Biochemist: What are the two sequences?

Structural biologist: The target, a putative pyridoxamine 5'-phosphate oxidase domain from Geoglobus acetivorans: MEKDEILEMFNGDCSGRIFWVSTCGDLPHLAPVCFVKNMDGKVVVAYNFIVKTTRLVEETGKASIGFAERGKSGFYGYLVKGRAWMDYDGEYFREIRKFVEEKTGGKRSPRGALVIEPEEIYSLSPGNERKKLF

The starting 93-residue minibinder: QKEIELELVRKASNVVVAKDNKGKIYFIFINPDGGFDFDADSNAPEYKKAAIRLLRKQGYKASPDTVKTFEIPDEDSAYDDYDDYYDYYYGNN

Biochemist: And the site?

Structural biologist: It spans the target's helix from Val51 to Glu59, strand residues including Tyr47 and Arg111, and loops carrying Phe49 and Tyr88. Every structure and outcome here is a computer prediction, with nothing measured. The starting binder, our first reference, has no reliable placement.

Biochemist: What does Arg10→Ile/Asp84→Tyr do to the binder?

Structural biologist: Neither original residue has assignable contacts. The mutant ranks lower and stays unplaced, so the structure offers no explanation.

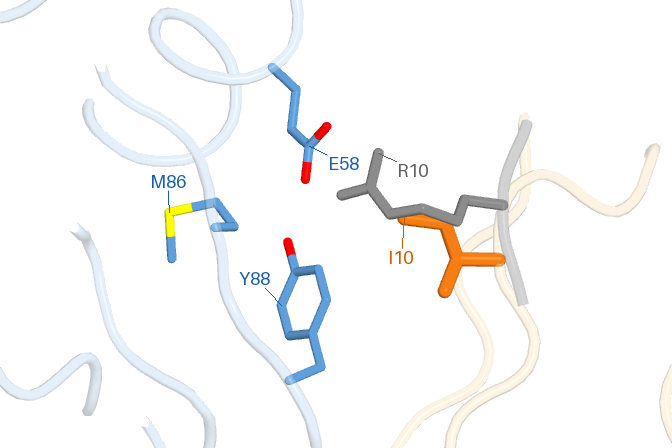
Arg10→Ile near target Glu58, Met86 and Tyr88, with the old side chain gray, the new one orange and target residues blue. Dashes in these pictures mark polar contacts in a single prediction; only those that persist from model to model count as bonds in the text.

Biochemist: And Val15→Asp/Asp83→Leu?

Structural biologist: Again the original partners are unknown. The modelled interaction gets weaker, still without a trustworthy pose to interpret.

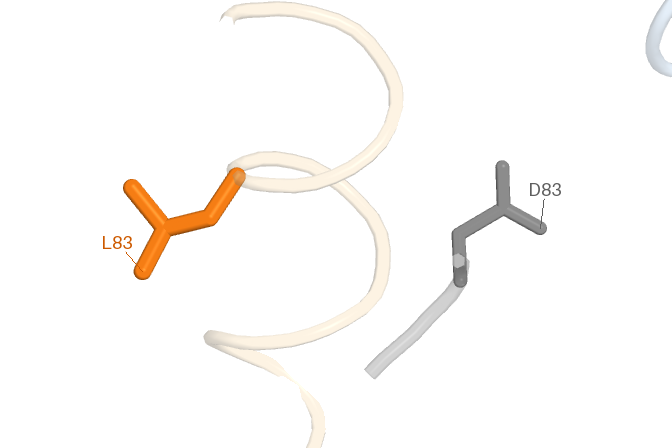
Asp83→Leu, with the old binder overlaid on the new pose and no target residue nearby.

Biochemist: What about Asn21→Gln/Phe27→Gln?

Structural biologist: These loop and strand positions also lack known partners. The pair is predicted to boost binding greatly and becomes the reference. Gln27 hydrogen-bonds to target Tyr47, Thr54 and Tyr88, while Gln21 makes no lasting contact. Gln27 probably matters more, since an amide can satisfy hydroxyl groups as phenylalanine cannot.

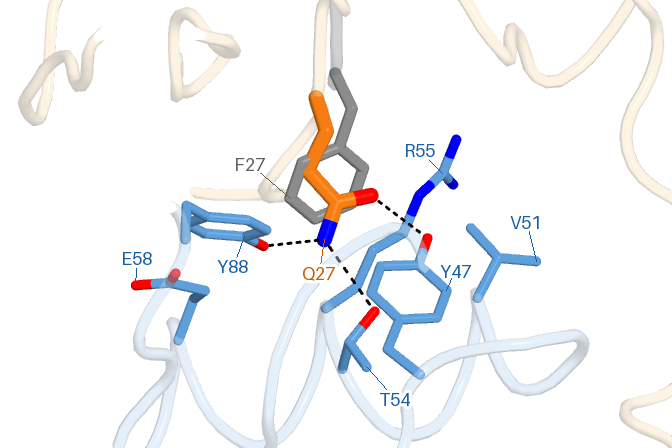
Phe27→Gln among target residues including Tyr47, Thr54 and Tyr88.

Biochemist: From there, Asp39→Tyr/Asp83→Gly/Tyr86→Phe?

Structural biologist: Asp39 forms a salt bridge with target Arg111, Asp83 pairs with Lys107, and Tyr86 rests against Phe49 and Arg108. Predicted binding diminishes. Tyr39 lies on target Val51, but the other new residues disengage. Losing those charge pairs together may be the cost.

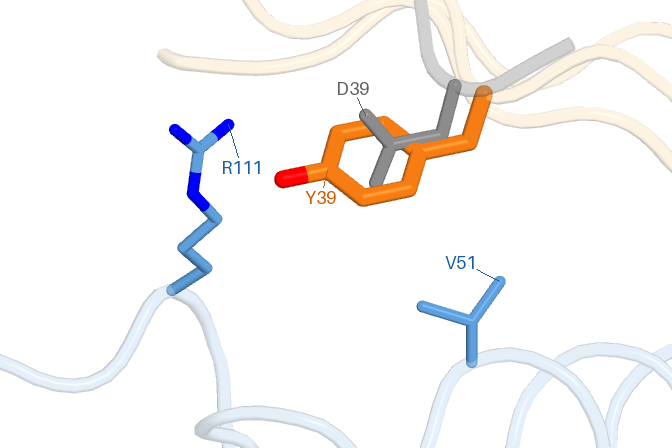
Asp39→Tyr beside target Val51 and Arg111.

Biochemist: Suppose we take Arg10→Asn/Asp41→Glu/Tyr86→Phe?

Structural biologist: Arg10 pairs with target Glu58, hydrogen-bonds to the Met86 backbone and leans on Tyr88. Asp41 pairs with target Arg55, and Tyr86 sits as before. This ranks lower. Asn10 and Phe86 lose touch, and Glu41 only grazes Arg55, suggesting that these salt bridges need the right reach as well as charge.

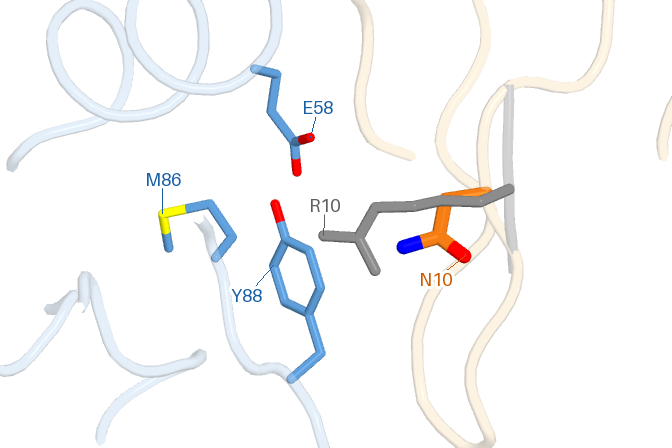
Arg10→Asn near target Glu58, Met86 and Tyr88.

Biochemist: How about Ala78→Asn/Tyr86→His?

Structural biologist: Ala78 touches target Pro32, and Tyr86 covers Phe49 and Arg108. The ranking hardly moves, so the reference stays. Asn78 keeps the Pro32 contact while His86 comes away, which suggests Tyr86's packing is dispensable.

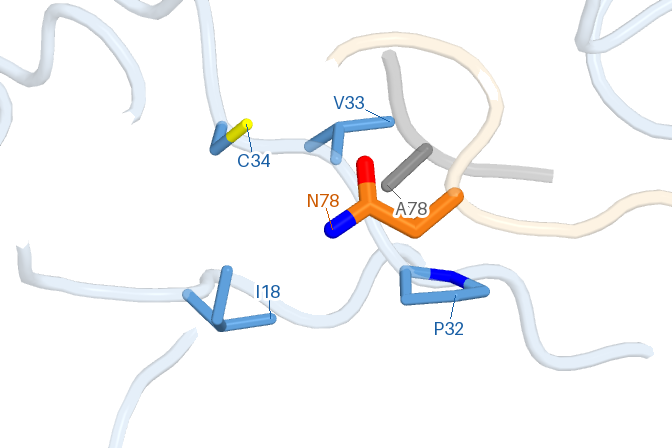
Ala78→Asn by target Ile18, Pro32, Val33 and Cys34.

Biochemist: And Ala12→Ile/Ser13→Asn/Val17→Met?

Structural biologist: Ala12 sits against target Asp89, Ser13 hydrogen-bonds to it, and Val17 touches Glu58. The modelled interaction gets much weaker. Asn13 bonds to the target's Tyr88 backbone instead, Ile12 stays on Asp89, and Met17 adds contact with Tyr88. The binder's Arg10 loses its hold on Met86 and Tyr88, so the extra bulk may displace neighbours.

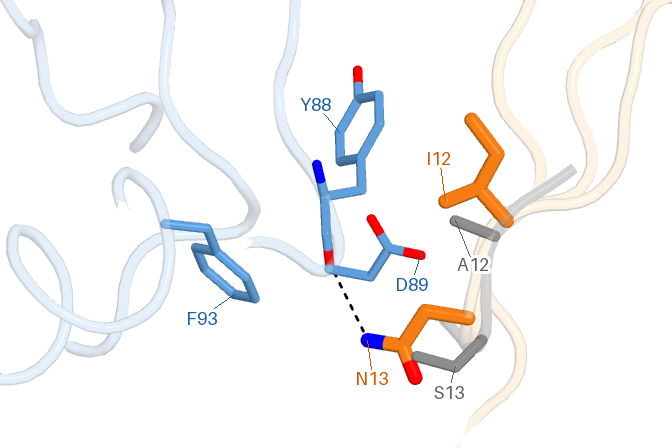
Ser13→Asn and Ala12→Ile near target Tyr88, Asp89 and Phe93.

Biochemist: What happens with Asp41→Trp/Ala78→Tyr?

Structural biologist: Asp41 holds the salt bridge to target Arg55, and Ala78 meets Pro32. The change is predicted to diminish binding. Trp41 merely brushes Arg55, Tyr78 finds no stable partner, and the binder's Glu75 loses target Lys52. Large rings seem poor replacements for that charge pair and small contact.

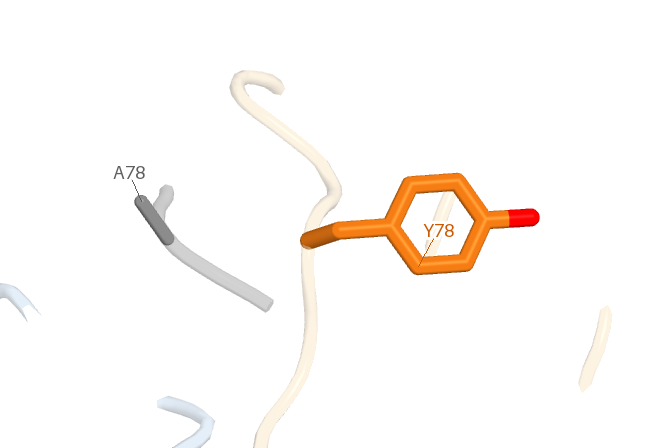
Ala78→Tyr, with the old binder overlaid on the new pose and no target residue nearby.

Biochemist: And Gly23→Asn/Asp76→Ile?

Structural biologist: Gly23 skims target Glu59. Asp76 hydrogen-bonds to target His29, Thr53 and the backbone from Val51 to Thr53. The mutant falls below the reference. Asn23 still only skims Glu59, and Ile76 leaves the surface. A hydrocarbon probably suits that polar spot badly, although Asn23 could also strain the binder's backbone.

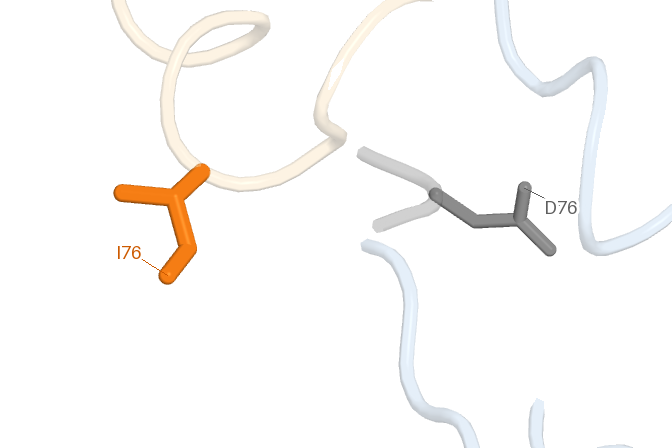
Asp76→Ile, with the old binder overlaid on the new pose and no target residue nearby.

Biochemist: What of Gln27→Phe/Asp39→Tyr/Pro73→Asp?

Structural biologist: Gln27 bonds to the target's hydroxyl cluster, Asp39 engages Arg111 and Arg55, and Pro73 lightly touches Val51 and Lys52. The modelled interaction weakens. Phe27 packs along the target helix, Tyr39 meets Val51, and Asp73 grazes Lys52. Packing apparently cannot replace Gln27's hydrogen bonds, though the other mutations may contribute.

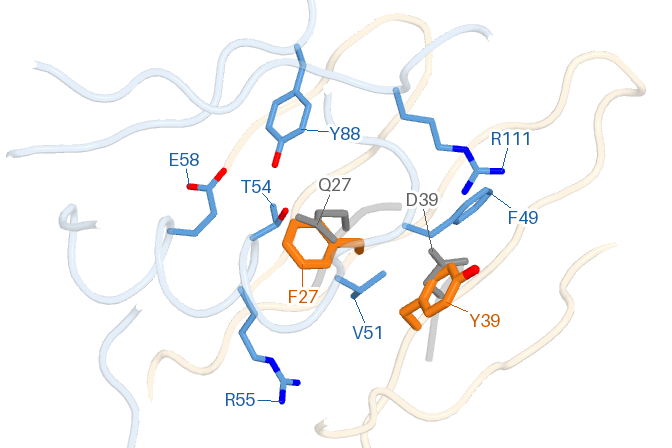
Gln27→Phe and Asp39→Tyr among target residues including Val51, Thr54, Tyr88 and Arg111.

Biochemist: Then Asp39→Phe/Pro73→Leu?

Structural biologist: Asp39 has its bridge to target Arg111, and Pro73 sits at the edge of Val51 and Lys52. This pair ranks lower. Phe39 packs against Val51 and Arg111, Leu73 has no settled contact, and the binder's Ser13 releases target Asp89. Proline may help shape its loop, but the contacts leave the cause open.

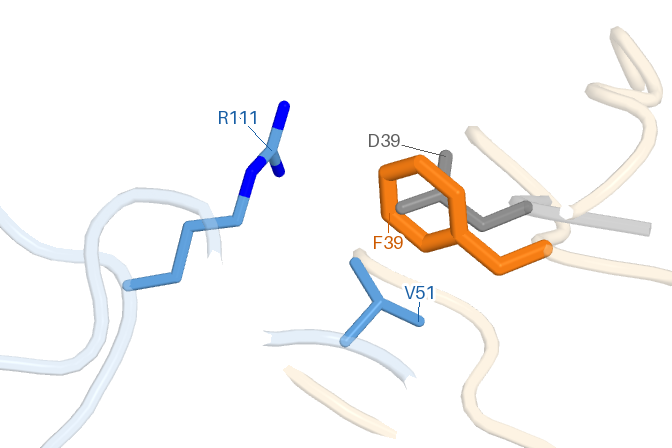
Asp39→Phe beside target Val51 and Arg111.

Biochemist: How does Ile25→Leu/Gln27→Tyr/Tyr90→Phe fare?

Structural biologist: Ile25 lies on target Arg55, Glu58 and Glu59, with backbone hydrogen bonds there. Gln27 occupies the hydroxyl cluster, and Tyr90 bonds to target Arg111. Predicted binding drops sharply, and the binder can no longer be placed reliably. Tyrosine may be too bulky at 27, but nothing isolates that.

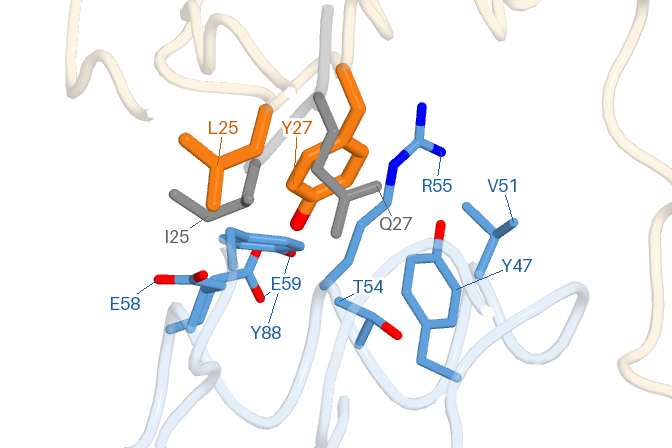
Gln27→Tyr and Ile25→Leu near target residues including Tyr47, Thr54, Arg55 and Glu59.

Biochemist: And Ile25→Thr/Asp76→Glu?

Structural biologist: Ile25 lies along the target helix, and Asp76 has its polar network around Thr53. The modelled interaction is essentially unchanged, and the reference stands. Thr25 keeps the backbone bonds and adds hydrogen bonding to target Glu59 and the Arg55 backbone, while Glu76 disengages. Either gain offsets loss, or Asp76 matters less than its contacts imply.

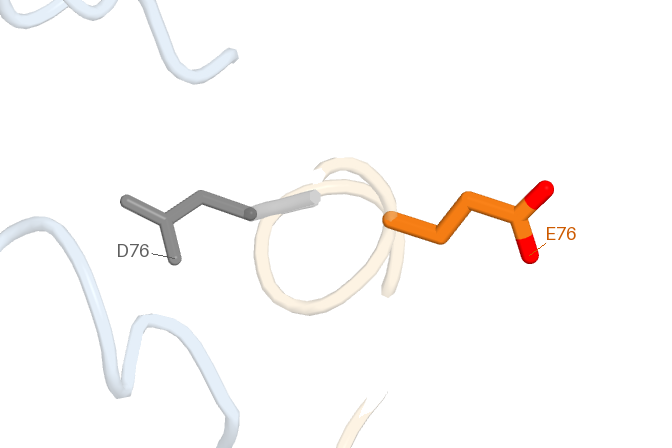
Asp76→Glu, with the old binder overlaid on the new pose and no target residue nearby.

Biochemist: What about Tyr79→Phe/Tyr82→His/Tyr89→Phe?

Structural biologist: Tyr79 nestles among target Cys14, Phe35, Phe49, Thr104 and Arg108. Tyr82 brushes Arg108, and Tyr89 is free. The mutant ranks about level and is not kept. Phe79 shifts to target Cys14 and Cys34, Phe89 reaches Cys14 and Ser15, and His82 makes no firm contact. This tail seems able to rearrange at little cost.

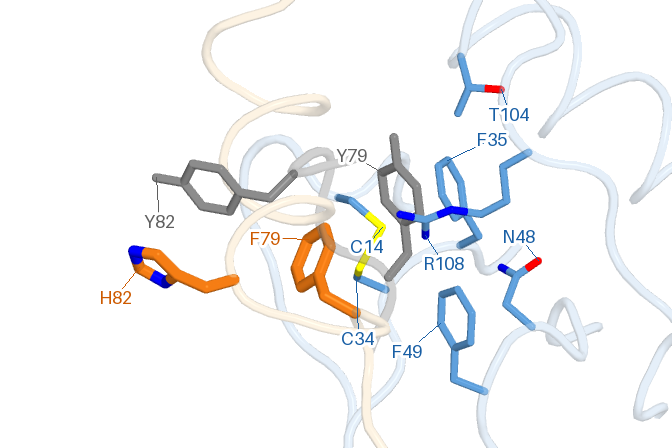
Tyr79→Phe and Tyr82→His near target residues including Cys14, Phe35, Phe49 and Arg108.

Biochemist: And Lys24→Arg/Asp39→Phe/Asp81→Ser?

Structural biologist: Lys24 sits near the like-charged target Arg55, Asp39 pairs with Arg111, and Asp81 has no regular partner. These are predicted to boost binding, giving a new reference. Arg24 remains near Arg55 but forms a salt bridge with target Glu59. Phe39 packs on Val51 and Arg111, and Ser81 stays free. The binder's Ala12 and Val17 gain target Tyr88, while Ser13 releases Asp89. Phe39 also appears in a lower-ranking mutant, so its companions probably matter, plausibly through the new bridge.

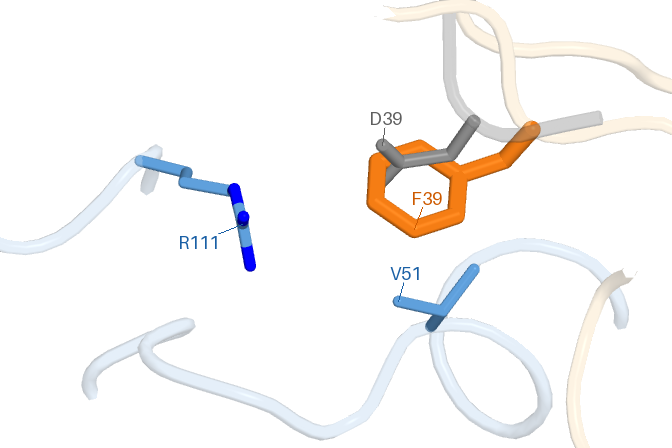
Asp39→Phe with target Val51 and Arg111.

Biochemist: On that background, Asn43→Thr/Asp74→Glu/Asp80→Gln?

Structural biologist: Asp74 just reaches target His29 and Lys52, and the others have no persistent contacts. Predicted binding holds steady, so the reference remains. The pose shifts, Glu74 pairs with target Lys52, Gln80 grazes Phe49 and Ile50, and Thr43 stays free. An added salt bridge does not guarantee a gain.

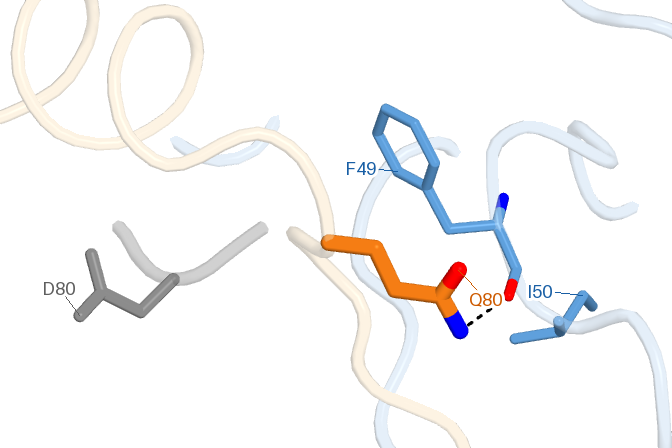
Asp80→Gln near target Phe49 and Ile50, with the old binder overlaid on the new pose.

Biochemist: Which design is best overall?

Structural biologist: The one carrying Asn21→Gln/Lys24→Arg/Phe27→Gln/Asp39→Phe/Asp81→Ser, which ranks far above the start and has a confidently predicted interface: QKEIELELVRKASNVVVAKDQKGRIYQIFINPDGGFDFFADSNAPEYKKAAIRLLRKQGYKASPDTVKTFEIPDEDSAYDSYDDYYDYYYGNN

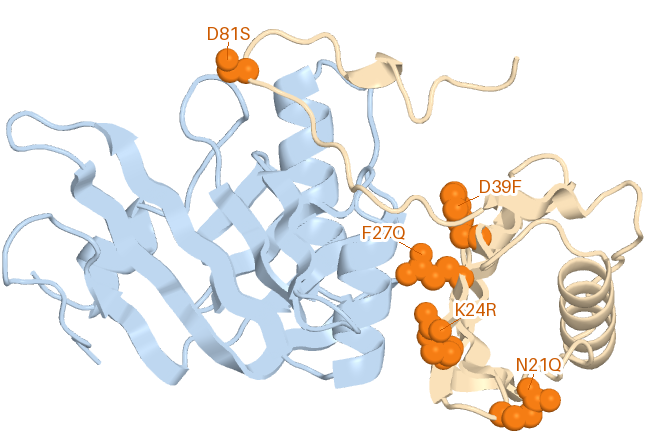
The final complex, with the target pale blue, the binder pale orange and the changed side chains as orange spheres.

Biochemist: So what does this target want?

Structural biologist: The predictions favor glutamine at binder position 27, bonding to target Tyr47, Thr54 and Tyr88. Around it, they favor Arg10 for target Glu58, Arg24 for Glu59 and the short Asp41 for Arg55. Position 25 supplies backbone hydrogen bonds with either isoleucine or threonine. Phe39 can cover target Val51 and Arg111, depending on the accompanying mutations. Asp76 fits the polar spot by target Thr53, though it may not be essential, and the binder's tail tolerates several substitutions.

They disfavor aromatic rings at binder positions 27 and 41, added bulk across 12, 13 and 17, isoleucine at 76 and replacing Pro73. Since every mutant combines changes, these single-position preferences remain inferences.